Biochemist: The target is ParE1/3/4, a toxin from Alphaproteobacteria, and the binder is a nanobody.

Target sequence, possibly one domain of the protein: MKLRYSRGALADLEEIFSYIARDNPRAAARLVERIERVSSLIADQPYIGMVTRNARVRRFPIGNYLIVYEIDVDEVIIQYVRHGARRRPWEGER

Starting nanobody: QVQLVETGGGLVQPGGSLRLSCTASGFTFNNDLKTWYRQAPGKQRELVAVIVKDDGTKNYTDSVRGRFTISRDNTKNMVYLQMNSLKPEDTAVYYCNVFGGTSWGQGTQVTVSS

In silico complex, binder last:
Amino acid sequence: MKLRYSRGALADLEEIFSYIARDNPRAAARLVERIERVSSLIADQPYIGMVTRNARVRRFPIGNYLIVYEIDVDEVIIQYVRHGARRRPWEGER
Amino acid sequence: QVQLVETGGGLVQPGGSLRLSCTASGFTFNNDLKTWYRQAPGKQRELVAVIVKDDGTKNYTDSVRGRFTISRDNTKNMVYLQMNSLKPEDTAVYYCNVFGGTSWGQGTQVTVSS
Repeated sequence: MKLRYSRGALADLEEIFSYIARDNPRAAARLVERIERVSSLIADQPYIGMVTRNARVRRFPIGNYLIVYEIDVDEVIIQYVRHGARRRPWEGER
Repeated sequence: QVQLVETGGGLVQPGGSLRLSCTASGFTFNNDLKTWYRQAPGKQRELVAVIVKDDGTKNYTDSVRGRFTISRDNTKNMVYLQMNSLKPEDTAVYYCNVFGGTSWGQGTQVTVSS
């Protein structure tokens, strides 16, 4: 499947990178690279993630982060990348 | 060139356990993502489990979550799949790889017969 990042996911990656890179730029780069590689795995194997209440939305934990993605007709859309201790859109008051 | 050898398959009763092993030879496990796939007759190869090398994060397809455990021994260049509570639906040839790997081993047959 094709892989796409939402504007929100790109903002999340920038925030995560900047937060870590303040103290450890190499660790920040390695994490982003790992998230990108996992996103490619998800595009190849979309149903590997855990199901959510939304049949088209799945999640993939990686370290202390959670990739939230949507499976559309011919593409996987990375919707969010969140720290595991933070509130998530699907776990909040909806 | 990476060569992958899967072992540990066999015939087992429902509810039984098997431990699969994967050895890799040749160069280069730079990829963080070590995987197990399976392929049942007439079906596409599906990802079963993935382990992220350095942080140890594991993920599984829904049908095996809670029953299968992926692990690795980096010093021996080994990847394992512990399969518990086996069901007839788990019958398949099992393959290990790294994500994006283009070489495949022969696989190991797992047969769960009721």

What does the site look like?

Structural biologist: It spans a helical stretch bearing the toxin's Arg34, Arg37 and Leu41, a strand carrying Phe60 and Ile62, and adjoining loops. Numbering runs sequentially along each chain, without an antibody scheme. All structures and effects here come from computational prediction, not measurement.

Biochemist: The first step is V50I, in the nanobody's CDR2. What happens?

Structural biologist: It is predicted to bind much more weakly. Val50 rests against the toxin's Leu41 and Phe60, while the isoleucine variant has no reliable placement. Perhaps this hydrophobic spot cannot fit another carbon.

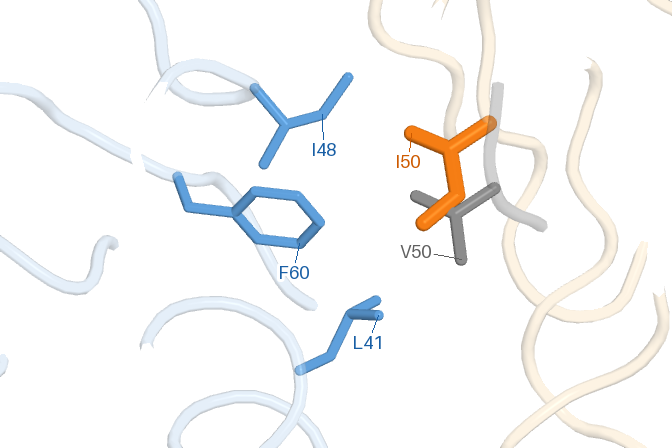
V50I near the target's Leu41, Ile48 and Phe60, with the old side chain gray, the new one orange and target residues blue. Only one of the repeated predictions is pictured each time, with dashes for its possible hydrogen bonds; some don't hold up in repeat predictions, and the text doesn't count them.

Biochemist: And T57I, in the same loop?

Structural biologist: The modelled interface deteriorates sharply. Thr57 touches the toxin's Ile62 and hydrogen-bonds to its Gly63 backbone. Isoleucine is bulkier and has no hydroxyl, which may explain why no dependable complex emerges.

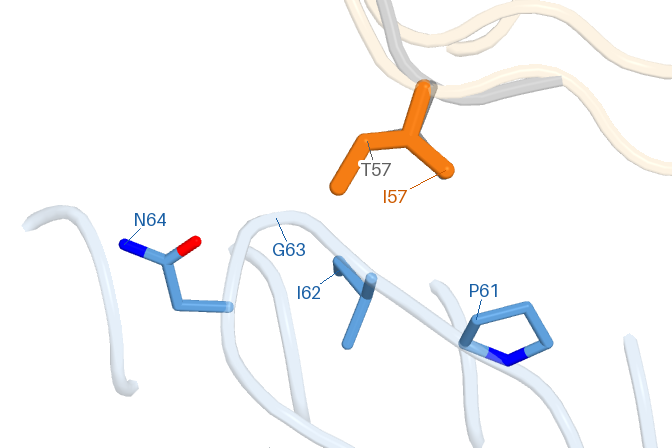
T57I, overlaid on the earlier pose, near the target's Pro61, Ile62 and Gly63.

Biochemist: What about F99L, in CDR3?

Structural biologist: That is expected to be a weaker binder. Phe99 covers the toxin's Ser40, Leu41 and Asp44. Leucine reaches Arg37 and Leu41 instead, and the nanobody's Leu33 loses touch with Leu41. A broad ring seems to cover this surface better.

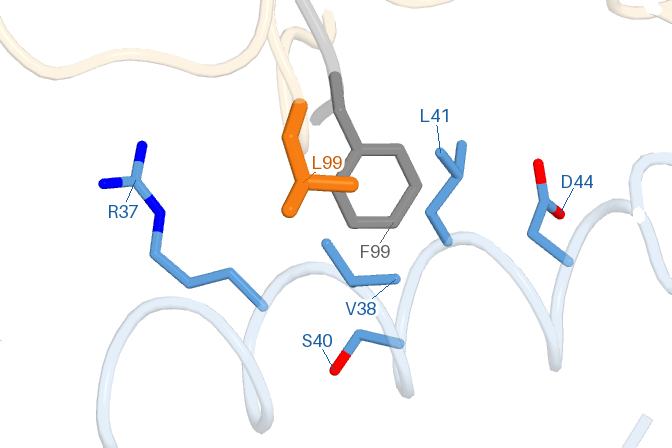
F99L beside the target's Arg37, Ser40, Leu41 and Asp44.

Biochemist: How does L33Y fare, in CDR1?

Structural biologist: It is predicted to bind far more weakly. Leu33 nestles among the toxin's Arg37, Val38 and Leu41, and with tyrosine the docking becomes uncertain. The ring is probably too large.

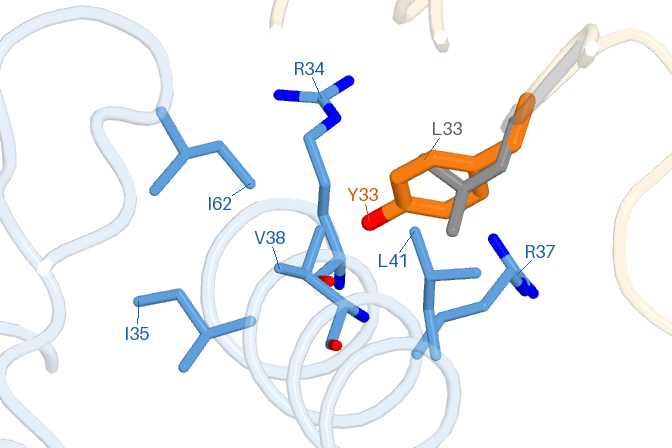
L33Y, overlaid on the earlier pose, near the target's Arg37, Val38 and Leu41.

Biochemist: Back in CDR3, what does F99K do?

Structural biologist: The modelled interface deteriorates. Lysine gives up the ring's contacts and touches only the toxin's Arg37, which shares its charge. The nanobody's Arg45 and Asn59 gain hydrogen bonds, but its Leu33 again leaves the target's Leu41.

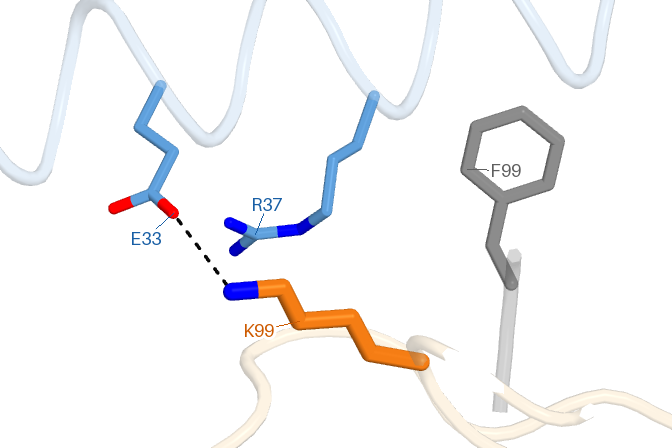
F99K near the target's Glu33 and Arg37, with the old binder overlaid on the new pose.

Biochemist: And the neutral F99Q?

Structural biologist: It too is expected to be a weaker binder. Glutamine meets only the toxin's Arg37, which the nanobody's Leu33 no longer touches, and the nanobody's Arg65 comes near the like-charged target Arg58. Losing the ring looks like the common problem.

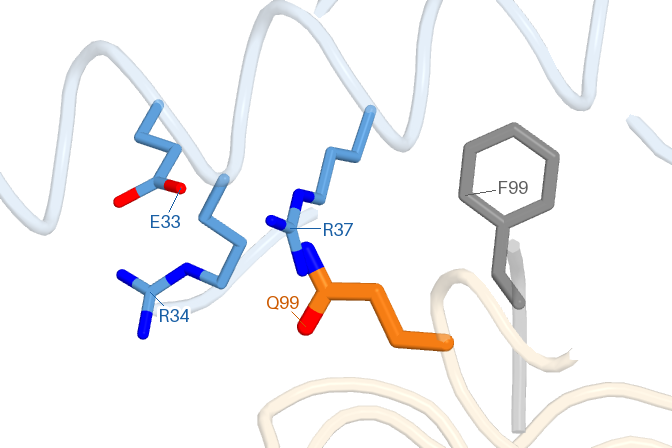
F99Q near the target's Glu33, Arg34 and Arg37, with the old binder overlaid on the new pose.

Biochemist: What comes of D32N+N59D, across CDR1 and CDR2?

Structural biologist: The pair is predicted to bind much more weakly, with no trustworthy pose. Asp32 forms a salt bridge with the toxin's Arg34, and Asn59 lies against its Phe60. One swap removes a paired charge and the other puts charge beside a hydrophobic ring, so either could be responsible.

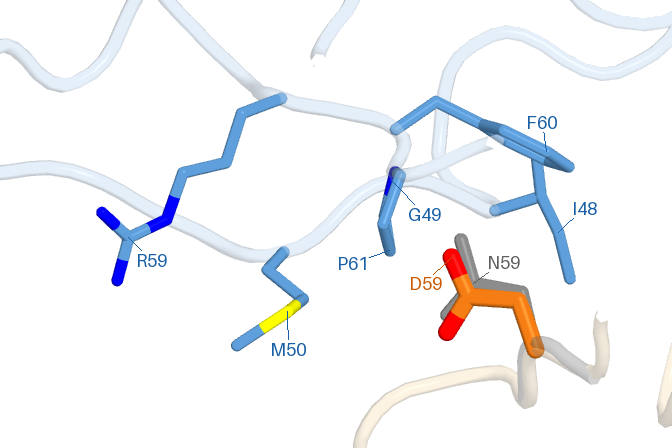
N59D, overlaid on the earlier pose, near the target's Ile48, Gly49 and Phe60.

Biochemist: And D54E+D55H, both in CDR2?

Structural biologist: The modelled interface deteriorates severely. Asp54 only grazes the toxin's Arg34, while Asp55 hydrogen-bonds to its Gly63 backbone. Lengthening one acid and replacing the other leaves the placement unresolved, and their effects can't be separated here.

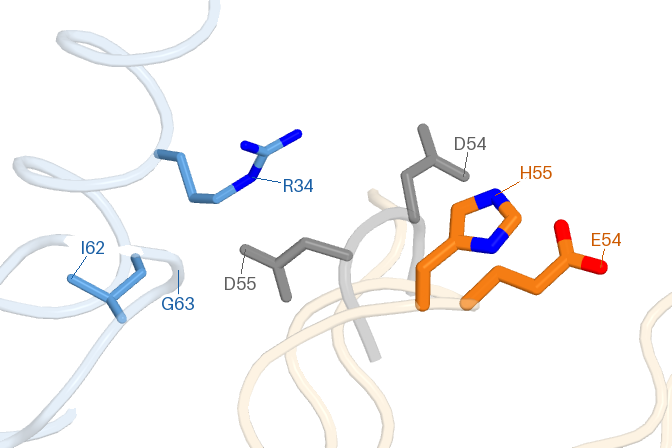
D54E+D55H, overlaid on the earlier pose, near the target's Arg34, Ile62 and Gly63.

Biochemist: What about D32W alone?

Structural biologist: It is expected to be a far weaker binder, and no clear docking emerges. Tryptophan adds bulk and cannot form Asp32's salt bridge with the toxin's Arg34, suggesting that a small acid suits this position.

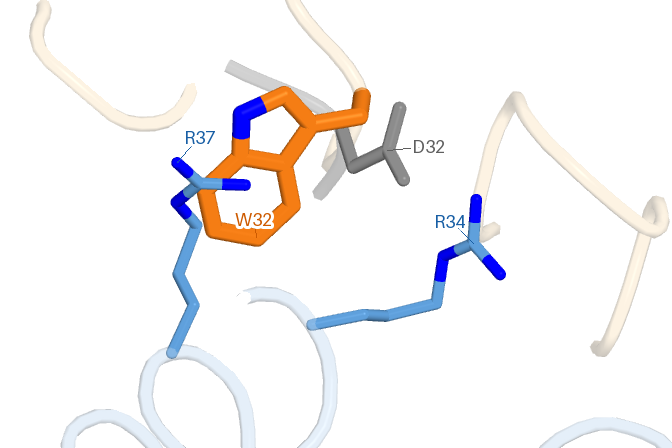
D32W, overlaid on the earlier pose, near the target's Arg34 and Arg37.

Biochemist: How does the step D55Y+F99Y turn out?

Structural biologist: It is predicted to bind more tightly and becomes the working design. Tyr55 trades aspartate's hydrogen bond for contact with the toxin's Leu31, Arg34, Ile62 and Gly63. Tyr99 keeps phenylalanine's contacts and adds hydrogen bonds to the target's Asp44 and the backbone of Ser40 and Leu41, plus one from its own backbone to Arg37. The nanobody's Val52 also shifts from the target's Arg34 to Phe60 and Ile62. Tyrosine offers both a broad face and a hydroxyl, but neither swap can take the credit alone.

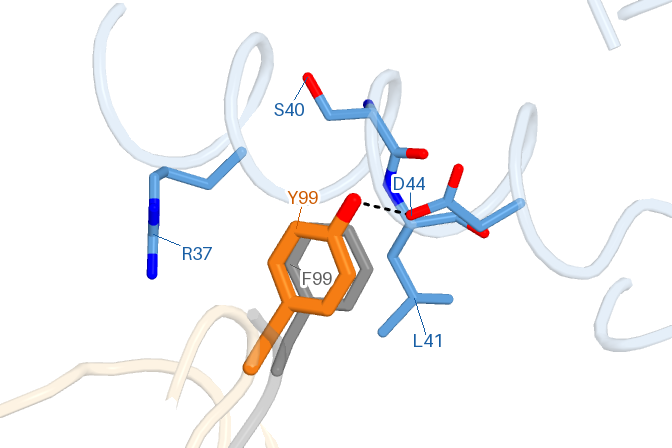
F99Y beside the target's Arg37, Ser40, Leu41 and Asp44.

Biochemist: On that working design, what does D54E do?

Structural biologist: The modelled interface deteriorates. Asp54 now forms a salt bridge with the toxin's Arg34. Glutamate keeps it and leans against that arginine, but the nanobody's Asp32 loses its close packing there. The longer acid may crowd its neighbor.

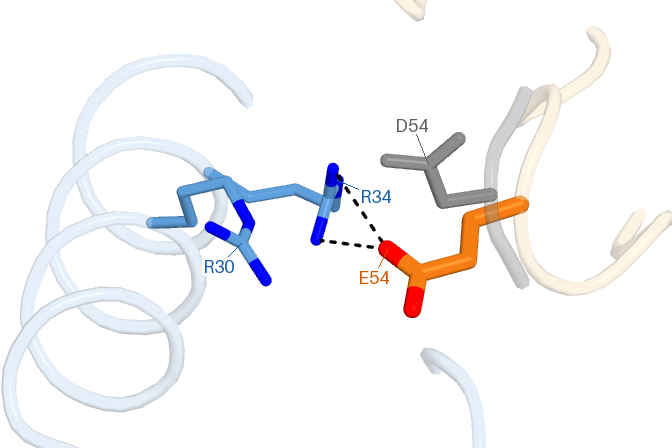
D54E beside the target's Arg30 and Arg34.

Biochemist: And D32G+D54N?

Structural biologist: That is expected to be a much weaker binder, without a credible pose. Both aspartates pair with the toxin's Arg34, and neither replacement is charged. Losing both salt bridges is a plausible cause, though each swap's share is unknown.

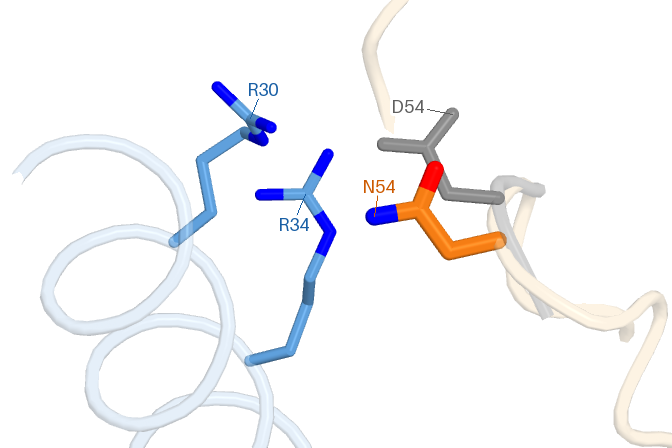
D54N, overlaid on the earlier pose, near the target's Arg30 and Arg34.

Biochemist: What about a tyrosine there, D54Y?

Structural biologist: It is predicted to bind far more weakly, and its placement is uncertain. A bulky neutral ring replaces the acid paired with the toxin's Arg34. Together with the glutamate result, this suggests that both charge and length matter.

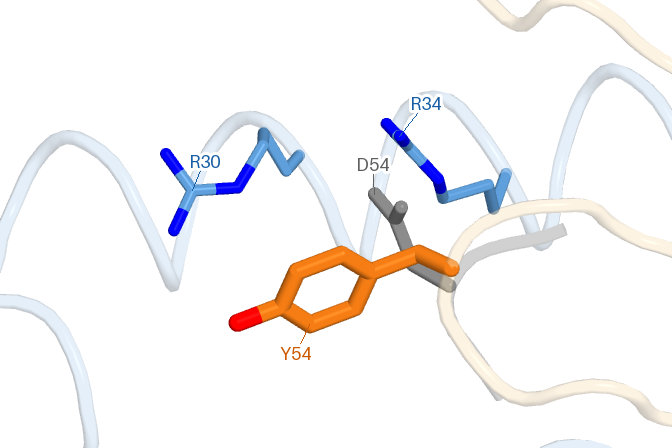
D54Y, overlaid on the earlier pose, near the target's Arg30 and Arg34.

Biochemist: How does Y99E fare?

Structural biologist: The modelled interface deteriorates greatly, leaving no convincing complex. Glutamate removes the ring spanning the toxin's Ser40, Leu41 and Asp44, and may also be repelled by that aspartate.

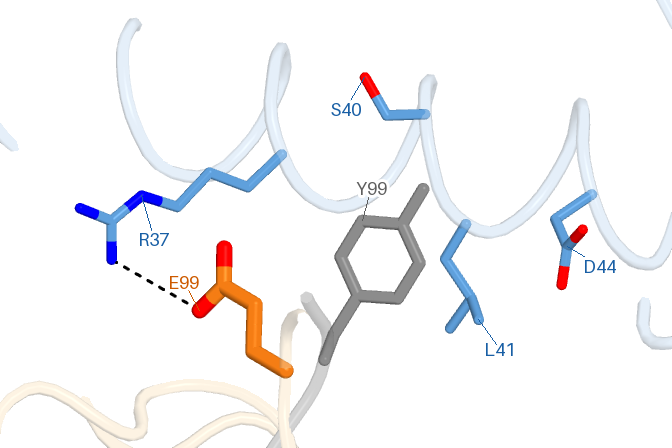
Y99E near the target's Arg37, Ser40, Leu41 and Asp44.

Biochemist: And T57S, in CDR2?

Structural biologist: It is expected to be a stronger binder and is carried forward. Serine keeps threonine's hydrogen bond to the toxin's Gly63 backbone and its contact with Pro61. Both it and the nanobody's Val52 let go of the target's Ile62, while the nanobody's Asn59 gains contact with Gly49 and a hydrogen bond to the toxin's Arg59 backbone. Dropping a methyl may let the loop settle, which fits isoleucine's poor showing.

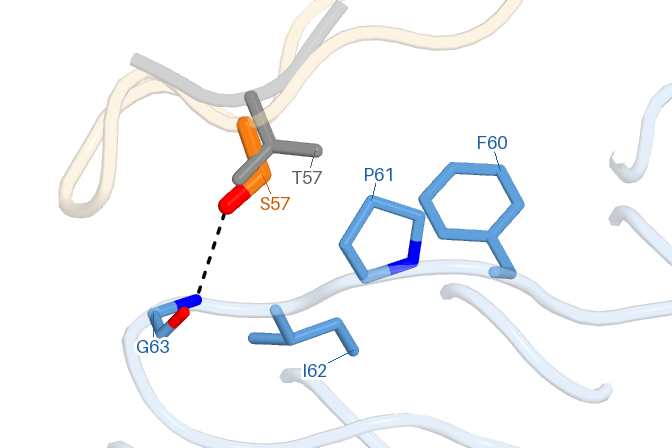
T57S beside the target's Phe60, Pro61, Ile62 and Gly63.

Biochemist: What does K34M do, in CDR1?

Structural biologist: The modelled interface improves, so this swap joins the working design. Neither lysine nor methionine makes a consistent contact with the toxin, so the contacts don't explain the gain.

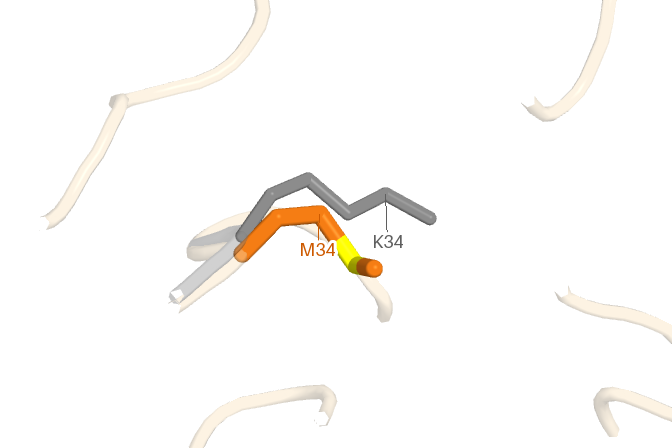
K34M, with no target residue close enough to be drawn.

Biochemist: And D32E, which keeps the charge?

Structural biologist: It is predicted to bind much more weakly. By now Asp32 lies against the toxin's Arg34 and Arg37 and forms salt bridges with both. Glutamate keeps only the Arg37 bridge. Hydrogen bonds also disappear between the nanobody's Tyr55 and the target's Leu31, and between its Tyr99 and the target's Arg37. The extra length seems to disturb the wider fit.

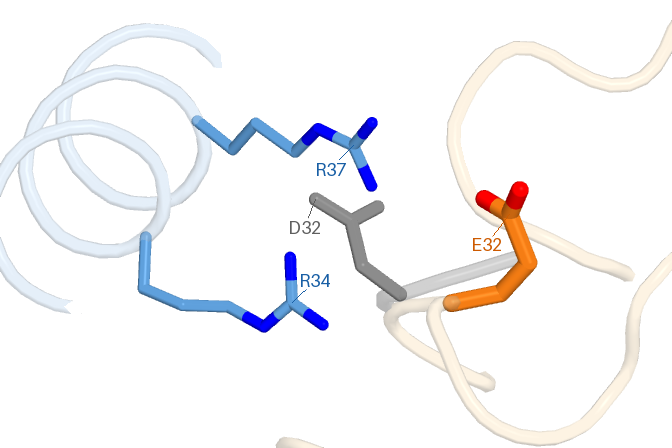
D32E beside the target's Arg34 and Arg37.

Biochemist: What about G101S, in CDR3?

Structural biologist: The modelled interface is essentially unchanged. Neither residue engages the toxin consistently, and the working design keeps glycine.

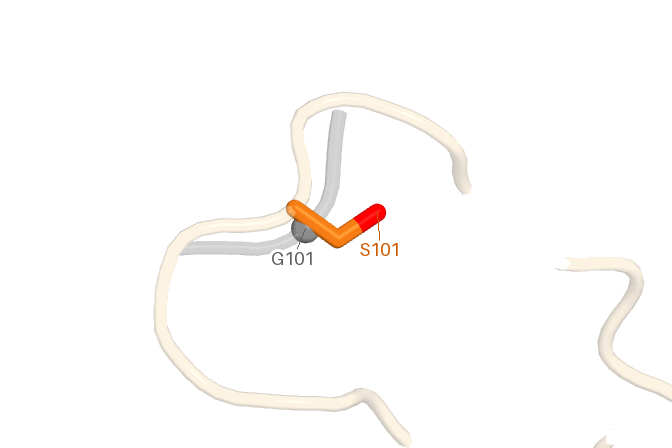
G101S, with no target residue close enough to be drawn.

Biochemist: And L33I+Y99E?

Structural biologist: That is expected to be a far weaker binder. Ile33 keeps leucine's contact with the toxin's Arg37 but loses Val38 and Leu41. Glu99 forms a salt bridge with Arg37 at the cost of tyrosine's packing and hydrogen bonds. The nanobody's framework gains contacts with the target's Gln45, while CDR2 loses its own at Gly49, Phe60 and Pro61. Y99E already fares badly alone, so isoleucine's share is unclear.

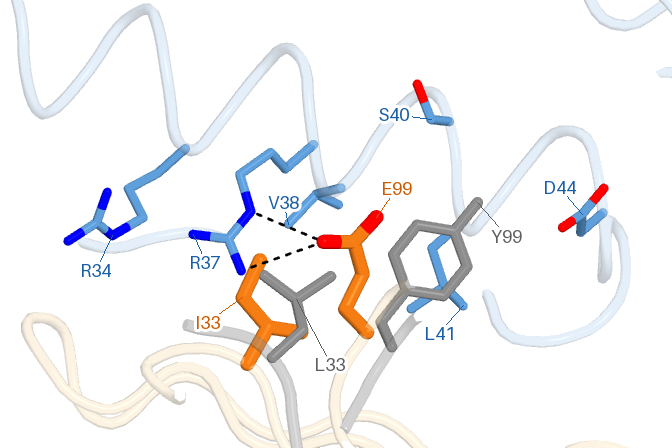
L33I+Y99E near the target's Arg37, Val38, Ser40, Leu41 and Asp44.

Biochemist: Which design is best overall?

Structural biologist: The one carrying K34M+D55Y+T57S+F99Y. It is predicted to bind much more tightly than the starting nanobody, with a confidently modelled interface.

Final nanobody: QVQLVETGGGLVQPGGSLRLSCTASGFTFNNDLMTWYRQAPGKQRELVAVIVKDYGSKNYTDSVRGRFTISRDNTKNMVYLQMNSLKPEDTAVYYCNVYGGTSWGQGTQVTVSS

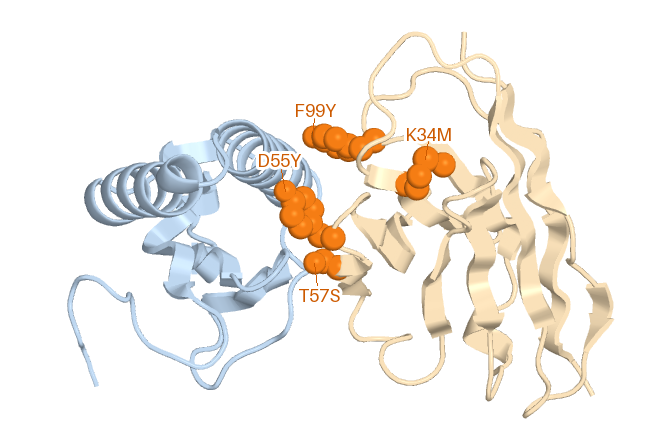
The final complex, with the target pale blue, the binder pale orange and side chains that differ from the start as orange spheres.

Biochemist: So what does this target want from a binder?

Structural biologist: The predictions favor short acids facing its arginines: the nanobody's Asp32 pairs with Arg34 and Arg37, and Asp54 with Arg34. The hydrophobic patch around the toxin's Val38, Leu41 and Phe60 suits the binder's compact Leu33 and Val50. Position 99 wants an aromatic ring over the target's Ser40, Leu41 and Asp44, and tyrosines at 55 and 99 are favored as a pair. Position 57 prefers a small hydroxyl side chain beside the toxin's backbone, and Met34 helps for reasons the contacts don't show. The framework contributes too, with Leu47 against the toxin's Ile48 and Asp62 paired with its Arg58, though no swap tests them.

The predictions argue against lengthening or neutralizing the acids at 32 and 54, adding bulk at 33, 50 or 57, and giving up the ring at 99.